Engineer: The target is a DUF6993 domain-containing protein from Arthrobacter, possibly just one domain of it.

Target sequence: MAARVKTSLTALGNTTKSPNRGQMMQAMLSAGAVKNTVEVSIDKTPTGLAVDAIQSAARVAKECVIGQVRDGKAAVTVLPVLATDLCFVGDQH

Starting antibody Fv, numbered sequentially along each chain: VH: EVKLQESGGGLVQPGGSLKLSCATSGFTFSDSFMYWVRQTPEKRLEWVAYILPDGSFTYYPDTVKGRFTISRDNAKNTLYLQMSRLKSEDTAMYYCARDEFFTDFEYWGQGTTVTVSS VL: DIVLTQSPSSLSASLGDTITITCHASQNIAFYLSWYQQKPGNIPKLLIYKAKRLQTGVPSRFSGSGSGTGFTLTISSLQPEDIATYYCQQEGTYPLTFGGGTKLEIK

This is the structural model for those sequences.
Amino acid sequence: MAARVKTSLTALGNTTKSPNRGQMMQAMLSAGAVKNTVEVSIDKTPTGLAVDAIQSAARVAKECVIGQVRDGKAAVTVLPVLATDLCFVGDQH
Amino acid sequence: EVKLQESGGGLVQPGGSLKLSCATSGFTFSDSFMYWVRQTPEKRLEWVAYILPDGSFTYYPDTVKGRFTISRDNAKNTLYLQMSRLKSEDTAMYYCARDEFFTDFEYWGQGTTVTVSS
Amino acid sequence: DIVLTQSPSSLSASLGDTITITCHASQNIAFYLSWYQQKPGNIPKLLIYKAKRLQTGVPSRFSGSGSGTGFTLTISSLQPEDIATYYCQQEGTYPLTFGGGTKLEIK
């Protein structure tokens, strides 16, 4: 999973410096993540300011494959699920 | 109003081919995930194909992989399922279904019947 | 592939009863389970997703519970319109798979 996510987000970053939530979701699904296991972070702070980079995660067992694209550069890490059994704080469905 | 209309079903012999169509209206087709789901005469439900909004990724279970091809024409708001090397176990009612990112709504068409019989 | 086993395969109950239907997954699927209702002659309708979240417009007499490998759909205060076949579906792993269904009849 992590390698496929890295490949997909790298390809996305080559065409888009700061992908939106829909582009991040589609890249995760192109990597073979199951739609309902994917979480995408918010695109604005509670005060309406744009976030620096949107993150996406695919849950695999008790782990989260987390990715982002910042300035066209993809980064992927694997972390355990949170105490809420989710990948991100606050449900972003 | 969201509408999905399947067509192209019929009677076909084993080894034959059919192409199903799903005409859509009442939503932005190019933003939607699209699926084909079938229901057998025994009333079992099976996912058979899945496609991203831009068509860049498709998924098939092993039961149909290599025989079925899902595709879409976003300019015509139409989903397709090309079925080849049909088997008797492919006999079913075939539904197209629509889902979107970030929403709870799922919509199904009324189905088209495929019968594979010698 | 994840096999979902529903119990019972059929059920007969009286109006106003509370009934339960179970779904067992062959592997841990966390909370990625949905319940569908299919009335005779109709298409399937989503009732519950993520094990316990009611879909918009579904009466509160429907409820879901469970996680991991064991899941339950509960229908309280059975109504005549609840005559249907009920399916569980897992959405945690591809391919997406359905249970074999539970046919509910009201006597």
């Amino acid at each position: 999973m992590a390698a496929r996510v890295k490949t997909s987000l790298t390809a996305l970053g080559n065409t888009t410096k700061s992908p939106n939530r829909g582009q991040m979701m589609q890249a995760m699904l192109s990597a073979g993540a199951v739609k309902n296991t994917v979480e995408v972070s918010i695109d604005k702070t509670p005060t309406g300011l744009a976030v620096d980079a949107i993150q996406s995660a695919a849950r695999v067992a008790k782990e989260c494959v987390i990715g982002q694209v910042r300035d066209g550069k993809a980064a992927v890490t694997v972390l355990p699920v949170l105490a809420t059994d989710l990948c991100f704080v606050g449900d972003q469905h | 109003e969201v509408k999905l209309q399947e067509s192209g079903g019929g009677l076909v012999q084993p080894g034959g081919s059919l192409k199903l169509s799903c005409a859509t209206s009442g939503f932005t087709f190019s933003d939607s995930f699209m699926y084909w789901v079938r229901q057998t005469p025994e009333k079992r439900l099976e996912w058979v194909a899945y496609i991203l909004p831009d068509g860049s990724f498709t998924y098939y279970p092993d039961t149909v992989k290599g025989r079925f091809t899902i595709s879409r024409d976003n300019a015509k708001n139409t989903l397709y399922l090309q079925m080849s090397r049909l088997k008797s176990e492919d006999t079913a009612m075939y539904y197209c279904a629509r889902d979107e990112f970030f929403t709870d709504f799922e919509y199904w068409g009324q189905g088209t019947t495929v019968t594979v019989s010698s | 592939d994840i096999v979902l086993t529903q119990s019972p395969s059929s059920l007969s109950a009286s109006l106003g009863d509370t009934i339960t239907i179970t779904c067992h997954a062959s592997q841990n699927i966390a909370f990625y389970l949905s319940w569908y209702q299919q009335k005779p002659g109709n298409i399937p309708k989503l009732l519950i997703y993520k094990a316990k979240r009611l879909q918009t417009g579904v009466p509160s007499r429907f409820s879901g519970s469970g996680s991991g490998t064991g899941f339950t759909l509960t229908i309280s205060s059975l109504q005549p319109e609840d005559i249907a076949t009920y399916y569980c579906q897992q959405e945690g792993t591809y391919p997406l798979t359905f249970g074999g269904g539970t046919k509910l009849e009201i006597k």

Where does the antibody sit?

Analyst: It covers a helical stretch of the target from Arg21 to Ser30, the following segment around Lys35 and Asn36, and nearby residues including Arg59, Leu86 and His93. All structures and binding outcomes here are computed predictions, not experimental measurements.

Engineer: The first step is heavy-chain F101L, in CDR-H3. What happens?

Analyst: Predicted binding is about the same, so the starting design stays. Phe101 lies against the target's Gly22, Met25, Gln26 and Leu29, while the smaller leucine reaches only Met25. Heavy-chain Ser56 gains a hydrogen bond to target Ser30, which may offset the lost packing.

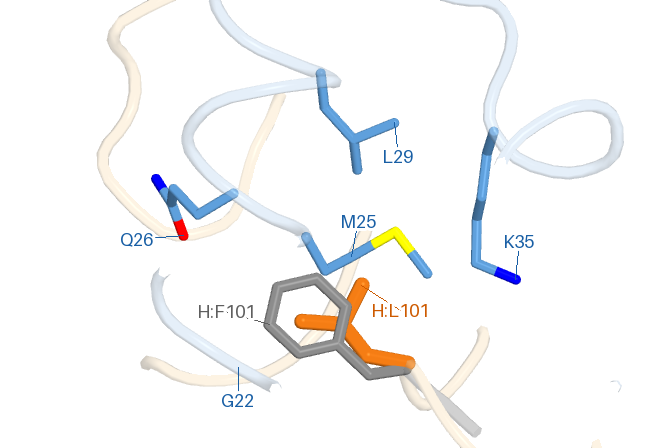
Heavy-chain F101L, with the old side chain gray, the new one orange, and target residues including Met25 and Leu29 blue. In every panel, a dashed line is a polar contact in that particular model; the description keeps to bonds found in a majority of the models.

Engineer: What about light-chain F31W, in CDR-L1?

Analyst: It scores below the starting design and is dropped. Phe31 rests against the target's loop residues Asp85 and Leu86. The tryptophan variant cannot be placed reliably, so contacts do not explain the decline.

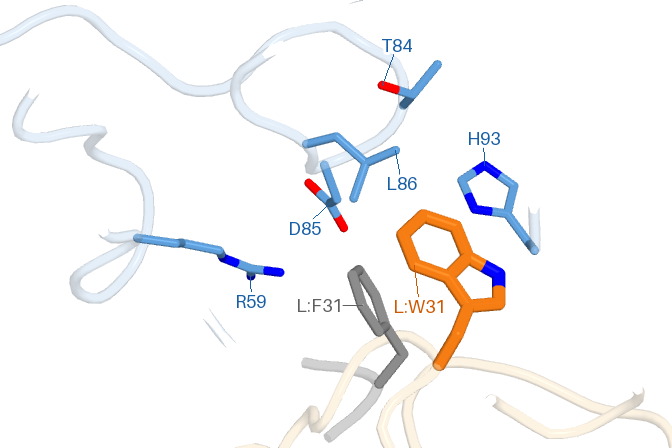
Light-chain F31W beside target Arg59, Asp85 and Leu86.

Engineer: And heavy-chain F33L, in CDR-H1?

Analyst: Predicted binding is stronger, making this the best design so far. Phe33 touches target Leu29 and Lys35. Leucine keeps only Lys35, while heavy-chain Thr103 gains a backbone hydrogen bond to that lysine. The smaller side chain may let CDR-H3 settle around it.

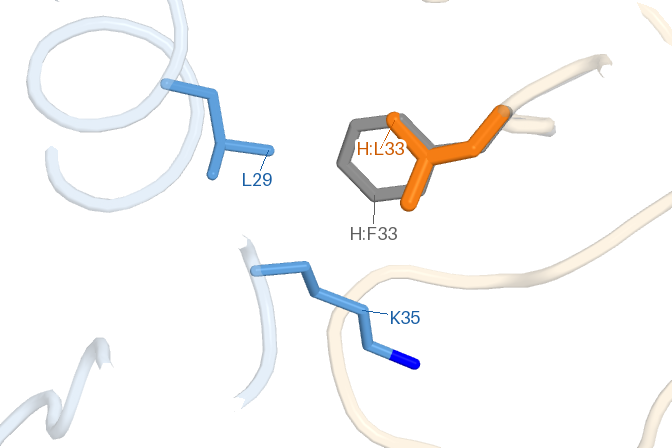
Heavy-chain F33L with target Leu29 and Lys35.

Engineer: How do heavy-chain L33E and D99G fare together?

Analyst: They come out far behind in the prediction, and neither is kept. Both original residues contact target Lys35, with Asp99 in CDR-H3 forming a salt bridge. The variant's placement is uncertain. Losing that charge pair is a plausible cause, but the two swaps cannot be judged separately.

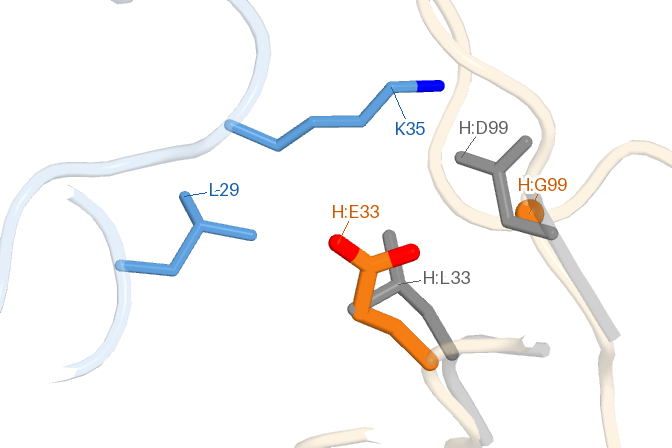
Heavy-chain L33E and D99G laid onto the earlier design's pose, with target Leu29 and Lys35.

Engineer: What does light-chain K50P do in CDR-L2?

Analyst: It is predicted to be very damaging, so Lys50 stays. In the best design so far, that lysine leans against target His93, but the proline variant has no dependable placement. Proline restricts the backbone and might distort the loop.

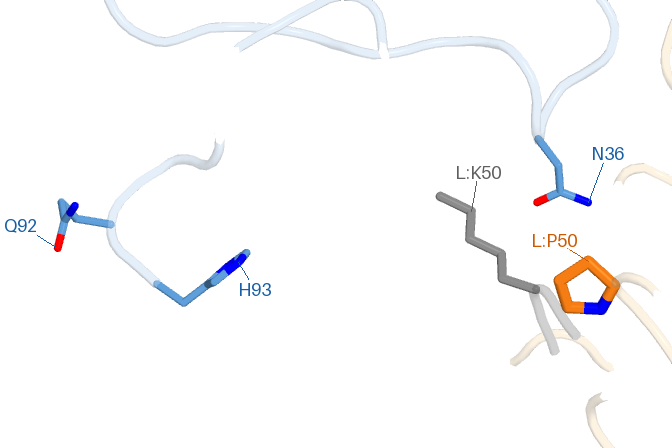
Light-chain K50P near target Asn36, Gln92 and His93.

Engineer: How about heavy-chain F57Y, in CDR-H2?

Analyst: It is predicted to be tolerated, with no clear gain, and is not adopted. Either ring sits against target Ser30 and Gly32, and the added hydroxyl finds no hydrogen-bond partner on the target. Light-chain Phe31 picks up contact with target Asp85, without evident benefit.

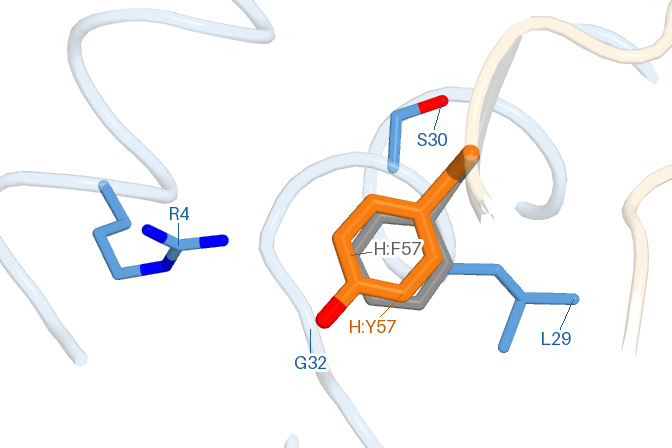
Heavy-chain F57Y beside target Leu29, Ser30 and Gly32.

Engineer: The next step pairs light-chain F31W with E91V, in CDR-L3. What is the result?

Analyst: The pair comes out ahead in the prediction and is carried forward. Phe31 touches only target Leu86 at this stage, whereas the broader tryptophan spans Arg59, Asp85 and Leu86. Valine gives up Glu91's hydrogen bond to target Asn36 but stays against that residue.

Wider packing and the removal of a possibly buried charge could both contribute. However, F31W alone scores below the starting design, and heavy-chain Leu33 is now present too, so neither swap earns the credit by itself.

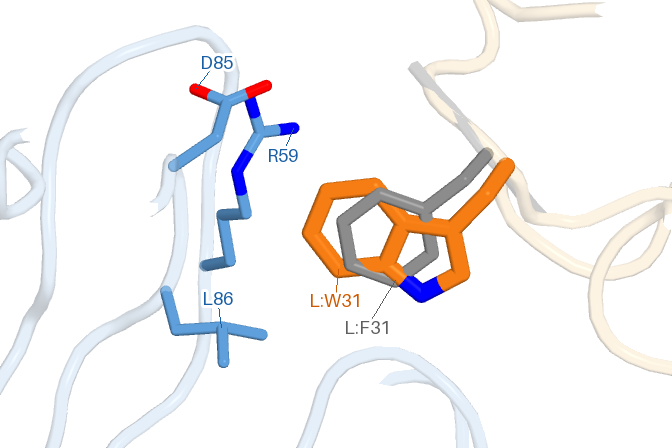
Light-chain F31W with target Arg59, Asp85 and Leu86.

Engineer: What comes of heavy-chain T58I, in CDR-H2?

Analyst: It is predicted to be helpful and joins the best design so far. Neither threonine nor isoleucine makes lasting contact with the target. Elsewhere, light-chain Tyr94 gains a hydrogen bond to the backbone of target Ala33. The effect seems indirect, and the contacts do not show how it arises.

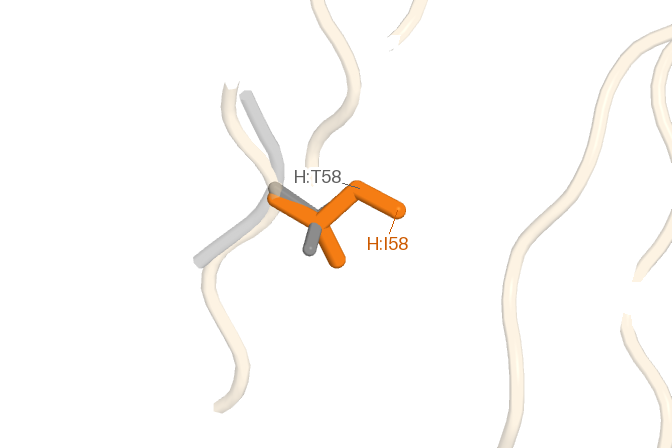
Heavy-chain T58I, with no target residue close enough to draw.

Engineer: And heavy-chain E100D, in CDR-H3?

Analyst: Predicted binding is weaker, so Glu100 stays. Both residues hydrogen-bond to target Lys35 through their backbone. Heavy-chain Phe57 and Phe102 gain contacts with target Ser30 and His93, respectively. However, two light-chain hydrogen bonds disappear: from the Val91 backbone to target Asn36, and from Tyr94 to target Ala33. The shorter acid may shift the fit at the light chain's expense.

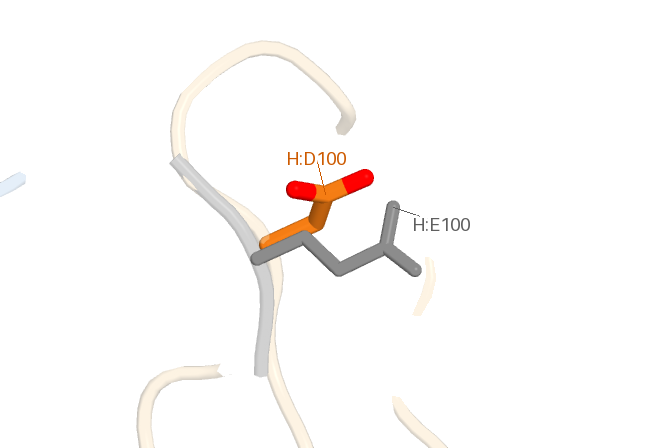
Heavy-chain E100D, with no target residue near enough to show.

Engineer: What happens with light-chain W31Y and Y32E, both in CDR-L1?

Analyst: They score far below the best design so far and are discarded. Tyr31 keeps only target Leu86 from tryptophan's contacts. Tyr32 covers target Asn36 and Thr37, while glutamate keeps Asn36 and forms a salt bridge with Arg59. The light-chain Val91 and Tyr94 hydrogen bonds also go. The new charge pair apparently cannot repay these losses, though this step cannot divide the blame.

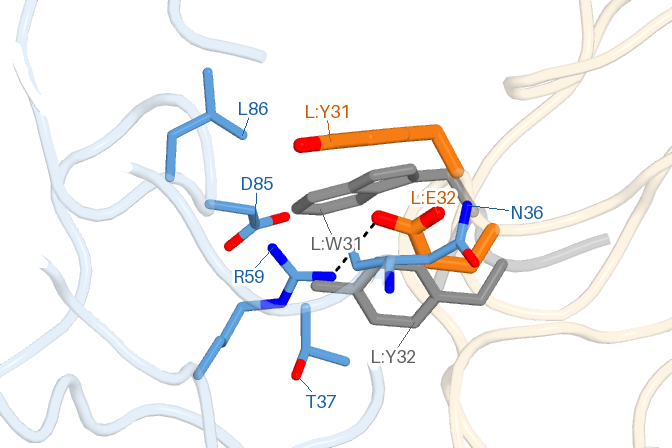
Light-chain W31Y and Y32E with target Asn36, Thr37, Arg59 and Leu86.

Engineer: How does heavy-chain D31E do, in CDR-H1?

Analyst: It is predicted to be harmless but no improvement, so Asp31 remains. Neither acid engages the target steadily, which may be why the extra length matters little.

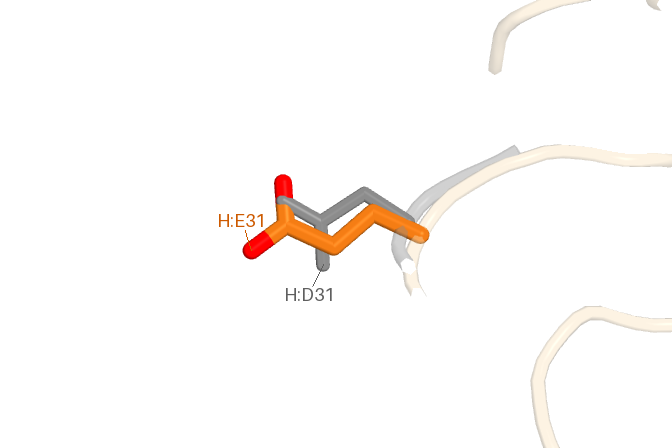
Heavy-chain D31E, with no target residue within drawing range.

Engineer: What about heavy-chain T103L, in CDR-H3?

Analyst: It comes out behind in the prediction and is not kept. The backbone hydrogen bond to target Lys35 survives, so contacts leave this unexplained. The small, polar threonine might support the loop's shape better.

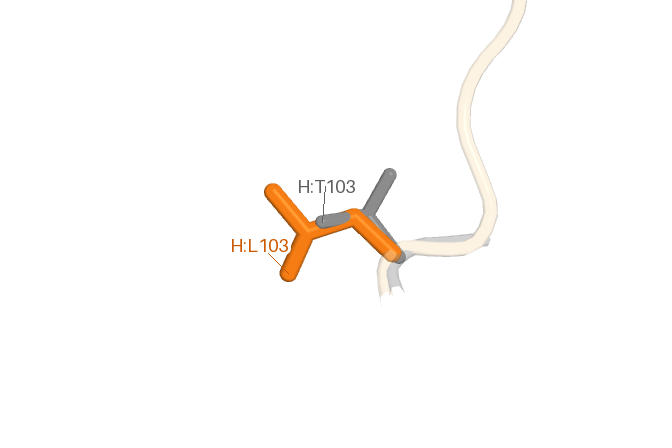
Heavy-chain T103L, with no target residue close enough to appear.

Engineer: And heavy-chain D54S with F57W, in CDR-H2?

Analyst: Together they are predicted to be harmful, and both are dropped. Asp54 hydrogen-bonds to target Gln26, which serine only grazes. Tryptophan keeps Phe57's contact with target Gly32, adds packing against Ser30 and bonds to its backbone. Heavy-chain Leu33 also reaches target Leu29.

Against that, heavy-chain Ser56 loses its hydrogen bond to target Gln26, and the light-chain Val91 and Tyr94 bonds vanish. The polar losses may outweigh the gains, but neither swap is isolated.

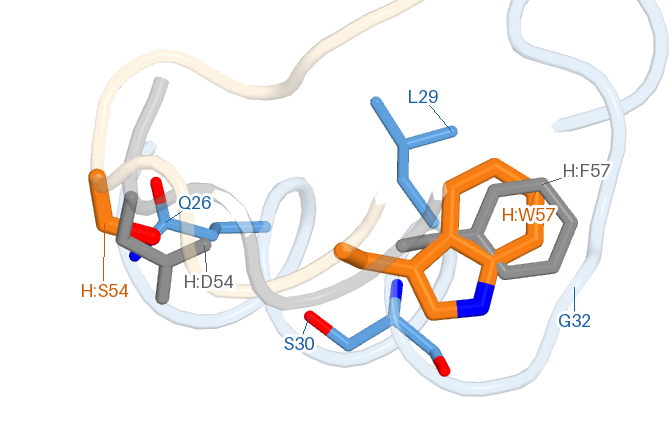
Heavy-chain D54S and F57W beside target Gln26, Leu29, Ser30 and Gly32.

Engineer: What does light-chain Y32E do alone?

Analyst: Predicted binding is much weaker, so Tyr32 stays. Glutamate again touches target Asn36 and pairs with Arg59 while losing Thr37, and light-chain Tyr94 loses its bond to target Ala33. This swap is enough for a large decline without W31Y, suggesting that the ring's packing matters more here than a salt bridge.

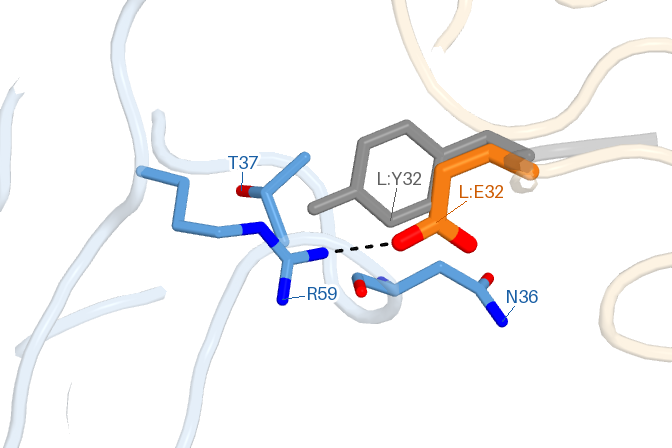
Light-chain Y32E with target Asn36, Thr37 and Arg59.

Engineer: How does heavy-chain F101I fare?

Analyst: It scores below the best design so far and is set aside. Of phenylalanine's contacts along the target helix, only Met25 remains. Heavy-chain Ser56 loses its bond to target Gln26, heavy-chain Phe102 leaves target Val40, and the light-chain Tyr94 bond goes. Leucine is tolerated in the starting design with equally reduced packing, so isoleucine's branching near the backbone, or the changed background, may make the difference.

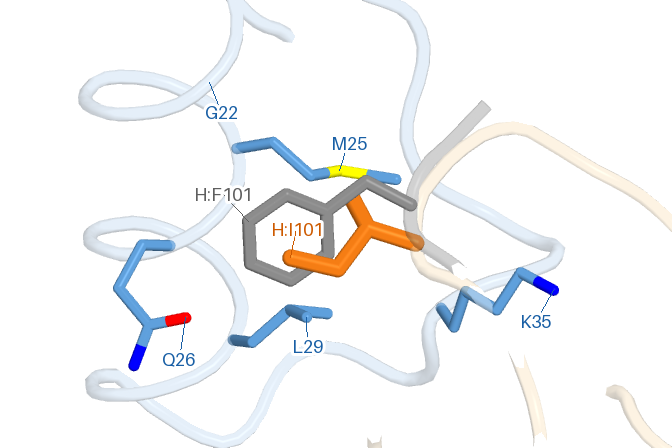
Heavy-chain F101I against target Gly22, Met25, Gln26 and Leu29.

Engineer: And heavy-chain F101R?

Analyst: It falls far behind in the prediction, so Phe101 stays. Arginine touches target Met25 and Leu29 and hydrogen-bonds to the Gly22 backbone, but loses Gln26. The heavy-chain Ser56 bond to Gln26 and the light-chain Val91 and Tyr94 bonds also disappear. A charge probably suits this largely nonpolar patch poorly.

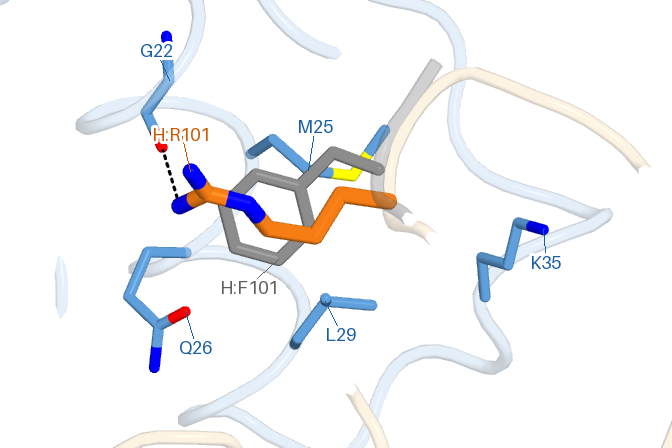
Heavy-chain F101R against target Gly22, Met25, Gln26 and Leu29.

Engineer: Which design is best overall?

Analyst: The one carrying heavy-chain F33L and T58I with light-chain F31W and E91V. Its predicted binding is far stronger than the starting design's, and its interface is modelled with confidence.

Final sequence: VH: EVKLQESGGGLVQPGGSLKLSCATSGFTFSDSLMYWVRQTPEKRLEWVAYILPDGSFIYYPDTVKGRFTISRDNAKNTLYLQMSRLKSEDTAMYYCARDEFFTDFEYWGQGTTVTVSS VL: DIVLTQSPSSLSASLGDTITITCHASQNIAWYLSWYQQKPGNIPKLLIYKAKRLQTGVPSRFSGSGSGTGFTLTISSLQPEDIATYYCQQVGTYPLTFGGGTKLEIK

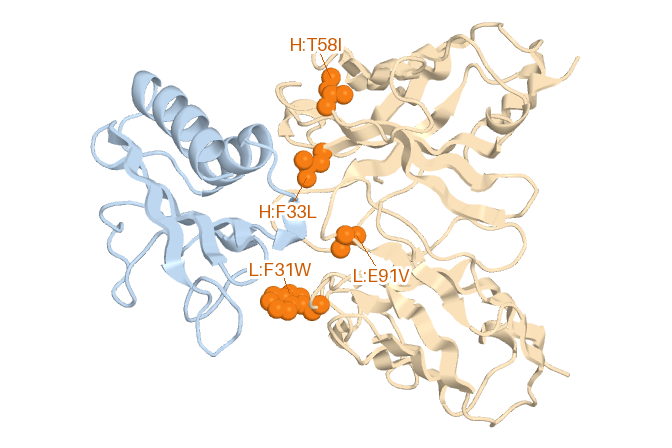
The whole final complex, with the target pale blue, the binder pale orange and side chains that differ from the start as orange spheres.

Engineer: What does this target want from a binder?

Analyst: Around target Lys35, the predictions favor an acid at heavy-chain 99 and backbone hydrogen bonds from heavy-chain Glu100 and Thr103. Along the target helix, they favor nonpolar packing from heavy-chain Leu52, Phe101 and Phe102, although Leu52 and Phe102 are never varied. Heavy-chain Asp54 and Ser56 supply polar partners for target Gln26, and either phenylalanine or tyrosine fits at heavy-chain 57. Heavy-chain Leu33 and Ile58 appear to help indirectly.

On the light chain, they favor Tyr32 over target Asn36 and Thr37, the broad Trp31 together with the small, nonpolar Val91, and Tyr94 bonded to the target's Ala33 backbone.

They disfavor arginine or isoleucine at heavy-chain 101, glutamate at light-chain 32, proline at light-chain 50, and the heavy-chain pairs L33E with D99G and D54S with F57W. They also caution against treating heavy-chain 100 and 103 as free to change just because their contacts use the backbone. A new contact is no sure gain when existing hydrogen bonds are lost elsewhere.